The starting design was a 123-residue nanobody (VHH) that sat against a largely helical surface of a bacterial gene transfer agent family protein, reaching it with all three CDRs.

Target sequence: MSEANPDRGEHELPLGRRTYLLRPSFAAITAIERKTERALPELIRMGNSGTMPLAIAGIVAAELVKAGAGDDDLTRRVSAAKMGEMIFERGIAPAVARLTLCLLDAATGGRDAQGEAKAVATQTDEDDATAE

Starting nanobody: QLQLVETGGGLVKPGGSLRLSCVVSGFIFLAIYLAWVRQAPGKELEWVSTIIPVWSKTYYEDSVRGRFTISTDNAKNTLYLQMSSLKPEDTAVYYCARNLLSNPSNIGALDPWGQGTQVTVSS

A model of the two together, with the target as the first chain:
């Protein structure tokens, strides 16, 4: 993709020359929770406080990247260990920040089960909303 | 313990300019939705602008678009609001805050926010 669409809230993970799409689908989130043995809110707190272990970041990144891979078979097969290594080599802080924002988006109800951004609520339930 | 401290408010004439600062500590600065909100005397809290520092993406309330610029200095963990072409109706206490919601203009989940800085625009 030559340019991300900022109005769609797309999450990207740049690691050196490669930029990966992150997709917080239900499948990705549940795989993350199972493999890390941590609930989504705890993972977000770790990211916010700078206490996320690199192995955990690798797992989070691998699952979000796999869910965002689409037809890219190589990206779909990425391992947590390889993601952790690339995050270490290319910059831990900005990578964890992007992972954390992606997880936060899922946790606050902004995504459907496939990881797509939800439409803004319409009609009477959105009487105080400003952006359309 | 995320902390936000605003500075830079003051008295300014209509048409003037002012830059507000918000120093953020206790969180990884890049991983935060950051917003400016304001409250005029006797009025409800009003969202002004949002930035996502790691994406450098910005959003503005319609009445300030083109007059206000939100920005960050990521190395200094500092959020800015550059205000220009100020009007009397911009008079308010201005707060920086973390927004927990993915919708950048929804102020319903601000937590935490600072003590605020007063901006007074008067002829």
């Amino acid at each position: 993709m030559s340019e991300a669409n900022p109005d769609r809230g797309e999450h990207e993970l740049p690691l050196g020359r490669r930029t990966y799409l992150l997709r917080p689908s239900f499948a990705a989130i549940t795989a993350i929770e199972r493999k890390t043995e941590r609930a989504l809110p705890e993972l977000i707190r770790m990211g916010n406080s700078g206490t996320m272990p690199l192995a955990i970041a690798g797992i989070v990144a691998a699952e979000l990247v796999k869910a965002g891979a689409g037809d890219d078979d190589l990206t779909r097969r990425v391992s947590a260990a390889k993601m952790g290594e690339m995050i270490f080599e290319r910059g831990i802080a900005p990578a964890v920040a992007r992972l954390t924002l992606c997880l936060l988006d899922a946790a606050t109800g902004g995504r459907d089960a496939q990881g797509e951004a939800k439409a803004v609520a319409t009609q009477t339930d959105e009487d105080d909303a400003t952006a359309e | 313990q995320l902390q936000l401290v605003e500075t830079g408010g003051g008295l300014v004439k209509p048409g003037g300019s002012l830059r507000l600062s918000c120093v953020v500590s206790g969180f990884i600065f890049l991983a935060i939705y950051l917003a400016w909100v304001r409250q005029a005397p006797g009025k409800e809290l009003e969202w002004v602008s949002t930035i996502i520092p790691v994406w450098s993406k910005t959003y503005y309330e319609d009445s300030v678009r083109g007059r206000f610029t939100i920005s960050t200095d990521n190395a200094k963990n500092t959020l800015y609001l550059q205000m220009s072409s100020l009007k009397p109706e911009d008079t308010a206490v201005y707060y920086c805050a973390r927004n927990l919601l993915s919708n950048p203009s929804n102020i319903g989940a601000l937590d935490p926010w600072g003590q605020g800085t007063q901006v007074t625009v008067s002829s």

Numbering is sequential along each chain, and residues belong to the binder unless marked as the target's. In CDR1, F27 and I28 met target N48, while L30, A31 and Y33 lay along the target helix from P94 to L104. CDR2 placed V54 against target R98 and W55 against target G9, E10 and H11. In CDR3, L101 touched target T108 and S102 hydrogen-bonded to target D105. All structures and effects on binding came from computation, not measurement. Each design was built from the best one so far, the current lead, and compared with it.

Applied to the starting design, F27->N with Y59->R was predicted to disfavor binding. F27 had rested against target N48, whereas Y59 in CDR2 had no stable contact. The variant could not be placed reliably on the target, and neither change could be blamed alone.

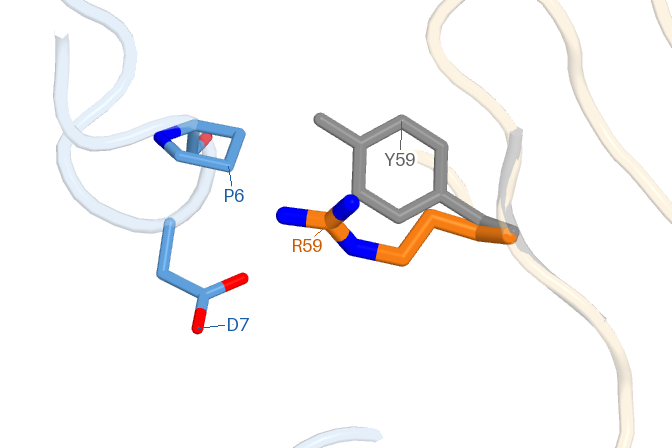
Y59->R overlaid on the earlier pose near target P6 and D7, with the old side chain gray, the new one orange and target residues blue. The close-ups each come from a single predicted structure, whose polar contacts are dashed; only those that persist from model to model count as bonds in the text.

For L30->Y with L101->H, the prediction was weaker binding. The leucines had touched target P94 and T108, respectively. More polar, aromatic replacements may have fitted poorly, but no dependable pose was available to show this.

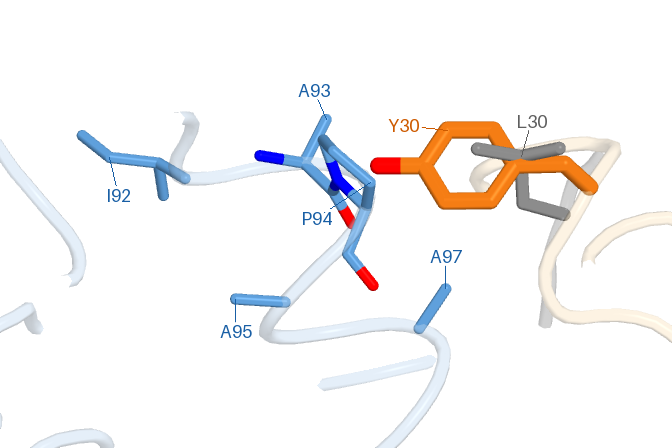
L30->Y overlaid on the earlier pose near target A93, P94 and A97.

Under V54->Y, modelled binding was worse. V54 had lain against target R98 and hydrogen-bonded to it through the backbone. Tyrosine may have been too large for so close an approach, although the variant's placement was uncertain.

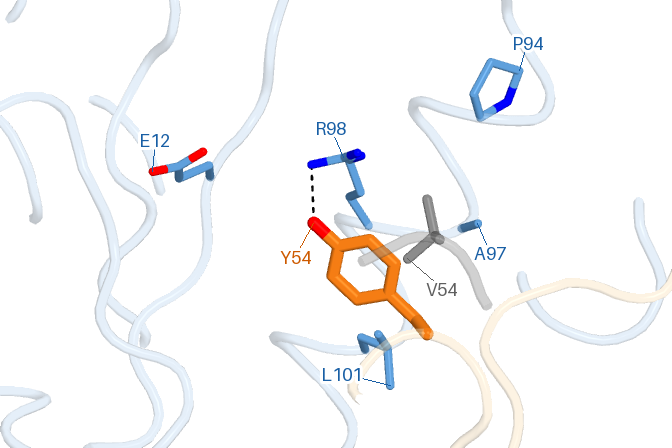
V54->Y beside target P94, A97, R98 and L101.

With Y33->R, the nanobody was expected to bind far more tightly. Tyrosine had contacted target L101 and L104; arginine kept the former contact and formed a salt bridge with target D105. Its long aliphatic stem and charged tip probably suited this pairing of leucine and acid. As the pose shifted, V54 gained target P94, W55 left target G9 and E10, and S102 lost its hydrogen bond to target D105. This design became the current lead.

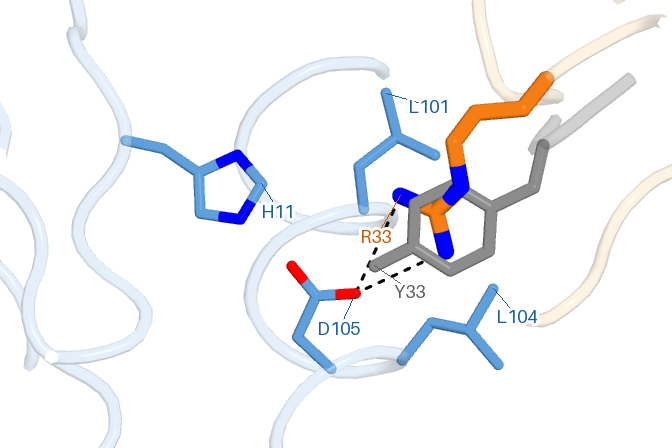
Y33->R beside target L101, L104 and D105.

The L30->W variant was predicted to associate far less readily than the current lead. Leucine had by now been touching target A93 as well as P94, but tryptophan kept only the proline contact. The pose moved, suggesting that the indole was too bulky for this spot.

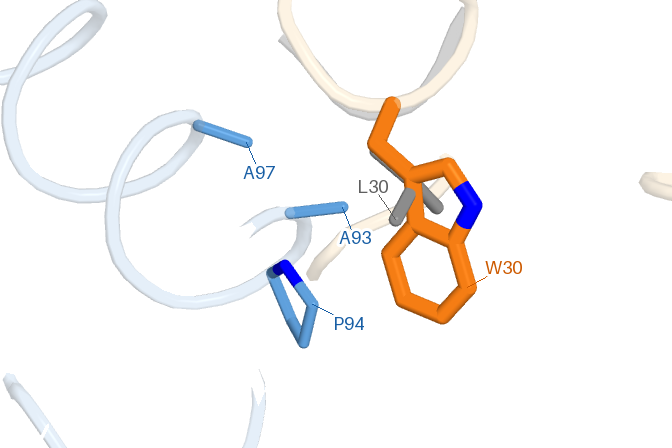
L30->W beside target A93, P94 and A97.

Applied together, W55->D and T58->P favored predicted binding, and both were carried forward. Tryptophan had lain against target H11 and R98, whereas aspartate only grazed the arginine. A negative charge near that basic side chain may have outweighed the lost packing. Position 58 made no lasting contact in either form.

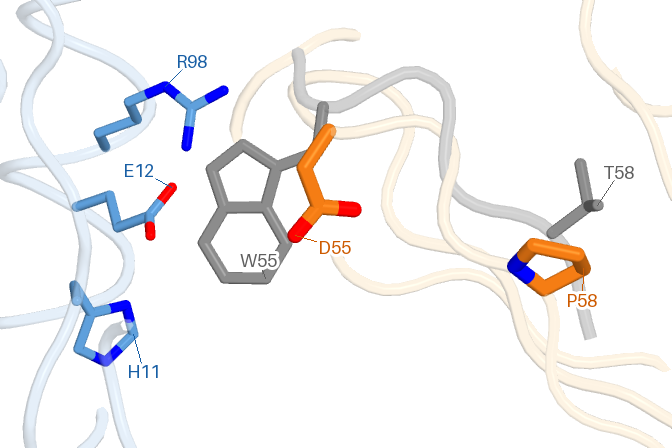
W55->D and T58->P with target H11, E12 and R98.

For D55->W with L101->T, the computed result was weaker binding. Tryptophan again covered target H11 and R98, and threonine brushed target D105 and T108, where leucine had brushed only the latter. The pose shifted and L30 lost target A93. The added aromatic contact evidently did not ensure a better design.

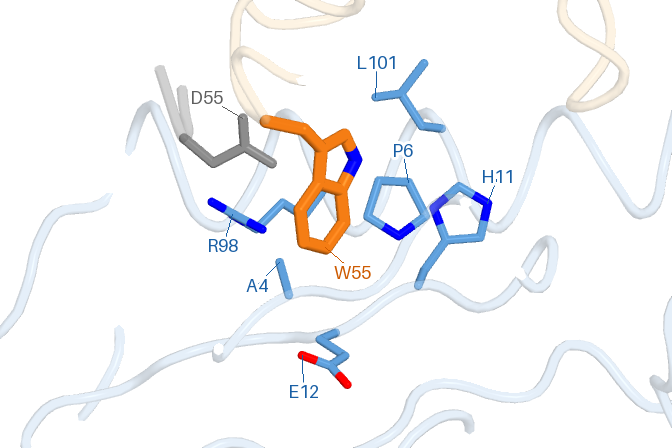
D55->W beside target H11, E12 and R98.

Under L30->N, predicted binding was far worse. Asparagine gave up leucine's contacts with target A93 and P94 and, in a shifted pose, only skimmed target A97 and L101. A polar amide was probably a poor match for this nonpolar patch.

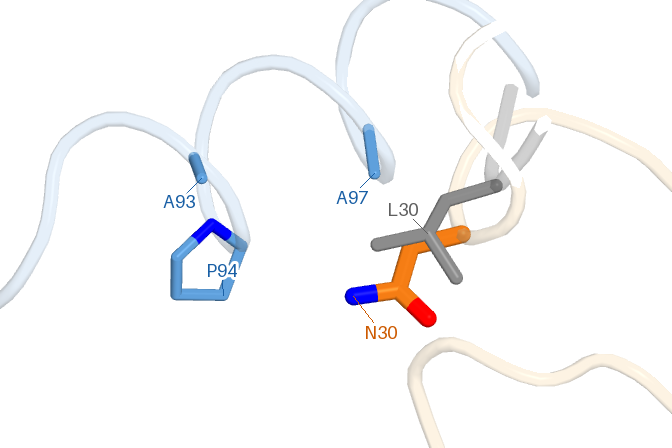
L30->N beside target A93, P94 and A97.

With I52->V and V54->W, the nanobody was expected to bind far less tightly. I52 had lightly touched target L101, while V54 had nestled among target P94, A97 and R98. No reliable pose emerged. Crowding at position 54 would agree with the tyrosine result, but the shorter side chain at 52 could also have contributed.

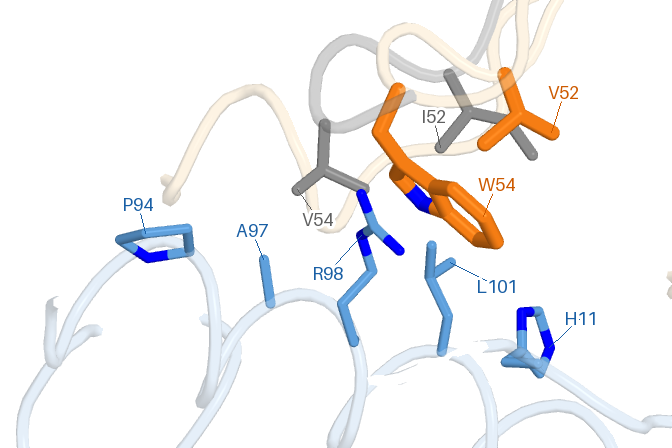
V54->W and I52->V with target P94, A97, R98 and L101.

The variant carrying I28->F and P58->T was predicted to associate about as readily as the current lead, which was retained. Phenylalanine preserved the backbone-to-backbone hydrogen bond with target N48, lost target S49 and reached target A93, V96 and A97. The pose shifted and L30 lost target P94, perhaps offsetting those gains. Position 58 still had no stable contact.

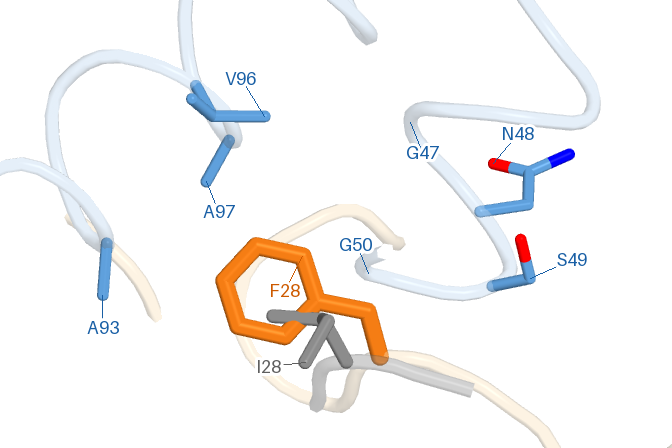
I28->F among target N48, G50, A93, V96 and A97.

Applied to the current lead, F27->L with I52->F strongly disfavored modelled binding. L27 still met target N48, but F52 lacked isoleucine's light contact with target L101, and L30 left target A93 as the pose moved. These modest differences did not clearly explain so large a drop or identify the change responsible.

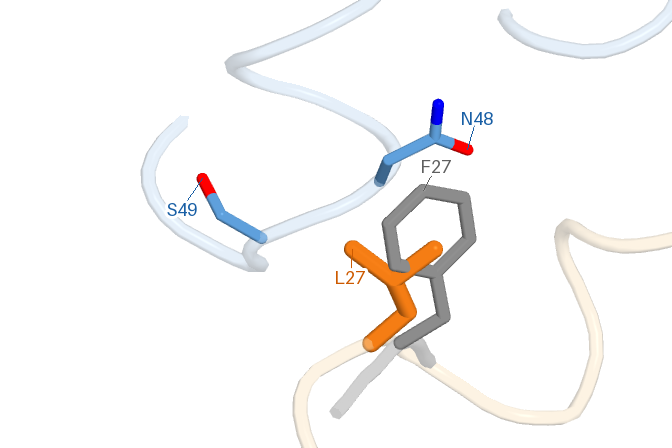
F27->L beside target N48 and S49.

For P58->T with L101->T, the prediction was improved binding, and this design became the current lead. Position 58 remained without a steady partner, T101 grazed target D105 in addition to T108, and L30 lost target A93. A small hydroxyl-bearing side chain may have suited those polar neighbors better than leucine, although the two changes were not separated.

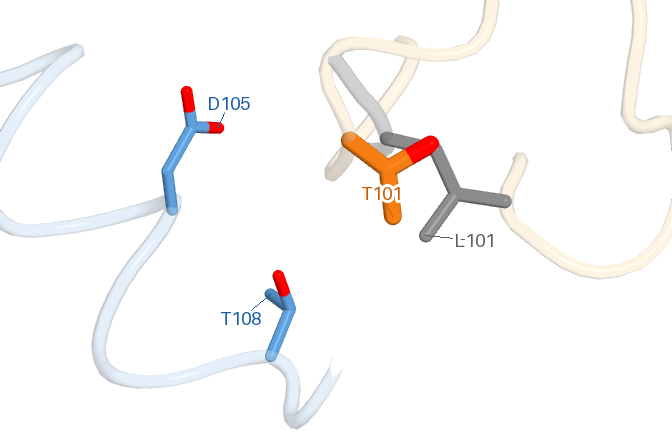
L101->T beside target D105 and T108.

Under D55->W alone, computed binding was worse. Tryptophan replaced a glancing contact with target R98 by fuller packing against target H11 and R98, but the pose shifted and A31 lost target T100. This comparison isolated the preference for aspartate, which could reflect its charge, its smaller size or both.

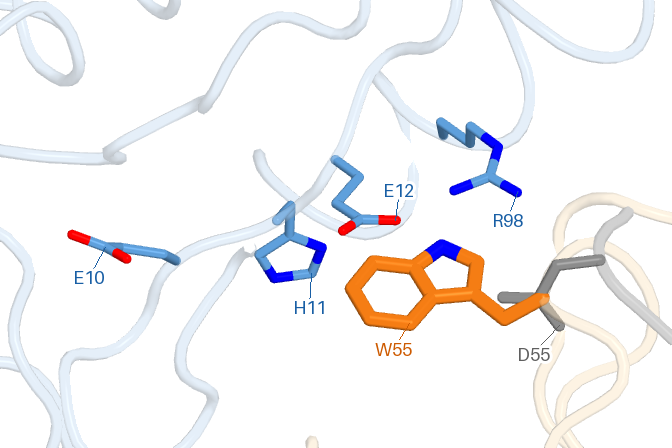
D55->W with target E10, H11, E12 and R98.

With A31->V, the nanobody was expected to bind far less tightly. Both residues contacted target A97 and T100, but the pose moved and I28 lost its packing against target N48. The helix face probably left too little room for a branched side chain.

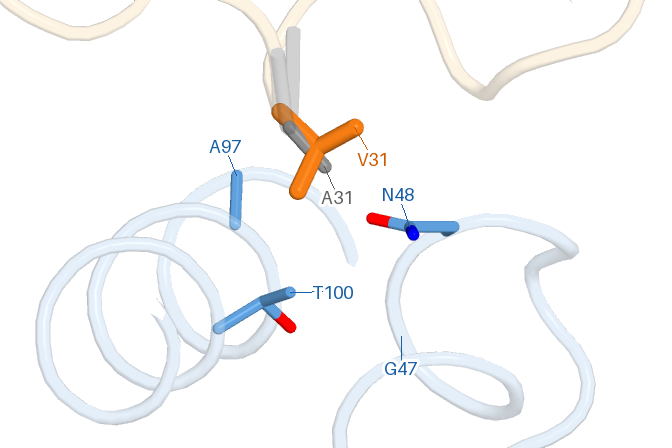
A31->V beside target N48, A97 and T100.

The variant combining I28->F and D55->W was predicted to associate less readily. F28 kept the backbone hydrogen bond and traded target S49 for A93 and A97, while W55 returned to target H11 and R98. In the shifted pose, L30 regained target A93. Since D55->W had been unfavorable alone, phenylalanine apparently failed to compensate for it.

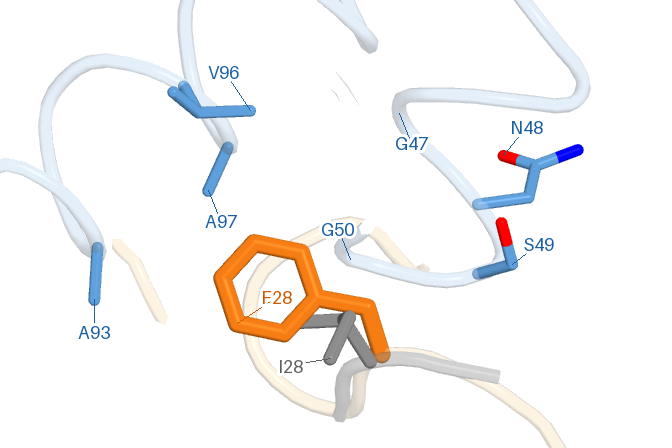
I28->F with target N48, S49, G50, A93 and A97.

Applied jointly, I28->N and T101->G strongly disfavored predicted binding. Asparagine retained the contacts with target N48 and added a hydrogen bond to the backbone of target G47, but lost target S49 and G50. Glycine gave up threonine's light contacts with target D105 and T108. The pose moved, bringing L30 back to target A93. Lost packing at position 28, a more flexible CDR3 or both may have outweighed the new bond.

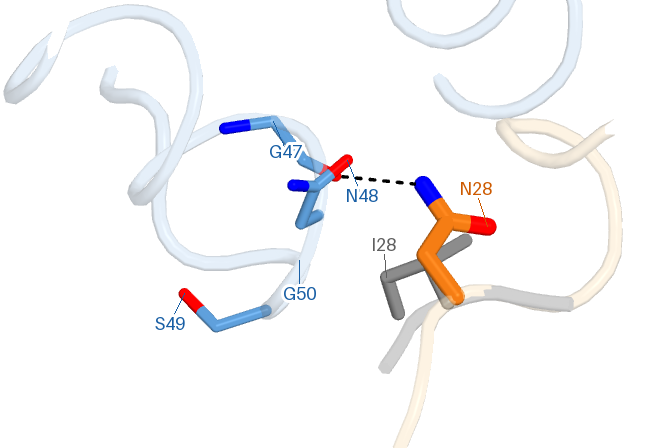
I28->N beside target G47, N48, S49 and G50.

For I32->W with T101->L, the computed result was much weaker binding. Isoleucine had only skimmed target N48 and L101, whereas tryptophan pressed against target N48 and L104. The restored leucine brushed target T108 but not D105, which S102 now contacted. The large ring may have caused the accompanying shift in pose, but its effect was not isolated.

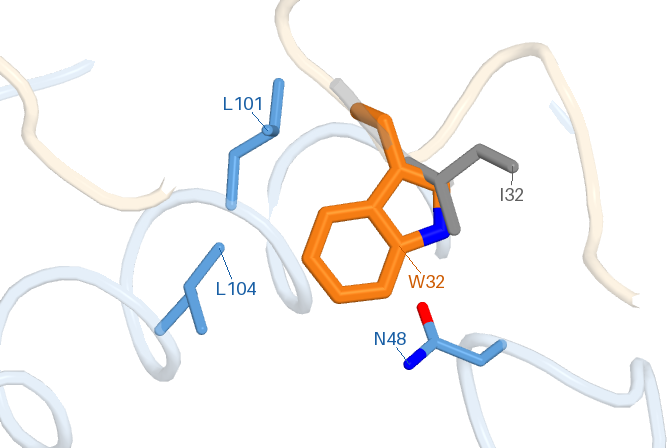
I32->W beside target N48, L101 and L104.

The best design overall was the one produced by P58->T with L101->T. It differed from the start by Y33->R, W55->D and L101->T, and was predicted to bind far better.

Final nanobody: QLQLVETGGGLVKPGGSLRLSCVVSGFIFLAIRLAWVRQAPGKELEWVSTIIPVDSKTYYEDSVRGRFTISTDNAKNTLYLQMSSLKPEDTAVYYCARNLTSNPSNIGALDPWGQGTQVTVSS

Its interface was modelled with confidence. Alongside the CDR1 and CDR2 contacts, it included a hydrogen bond from S102 to target R111 and a contact between framework E44 and target E132.

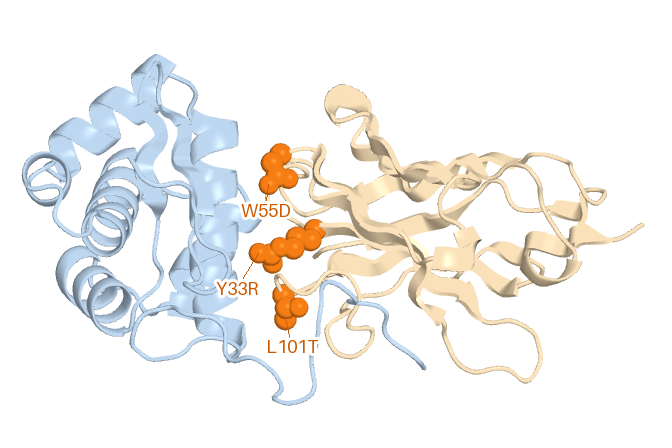
The whole final complex, with the target pale blue, the binder pale orange and the side chains from Y33->R, W55->D and L101->T as orange spheres.

Taken together, the predictions favored an interface carried by CDR1 and position 54. The clearest gain came from arginine at 33, lying against target L101 and pairing with target D105. Around it, they favored closely fitted nonpolar residues: leucine at 30 on target P94, alanine at 31 against target A97 and T100, and valine at 54 with its backbone bonded to target R98. Position 28 bonded to the backbone of target N48 and appeared to suit a hydrophobic side chain, with phenylalanine showing no clear advantage over isoleucine. Near target R98, aspartate was preferred to tryptophan at 55. Support for F27, I32, I52 and T101 was less direct, coming only from paired changes. The predictions argued against added bulk at 30, 31 and 54, against a polar amide at 30, and against choosing a large aromatic residue merely because it touched more of the target.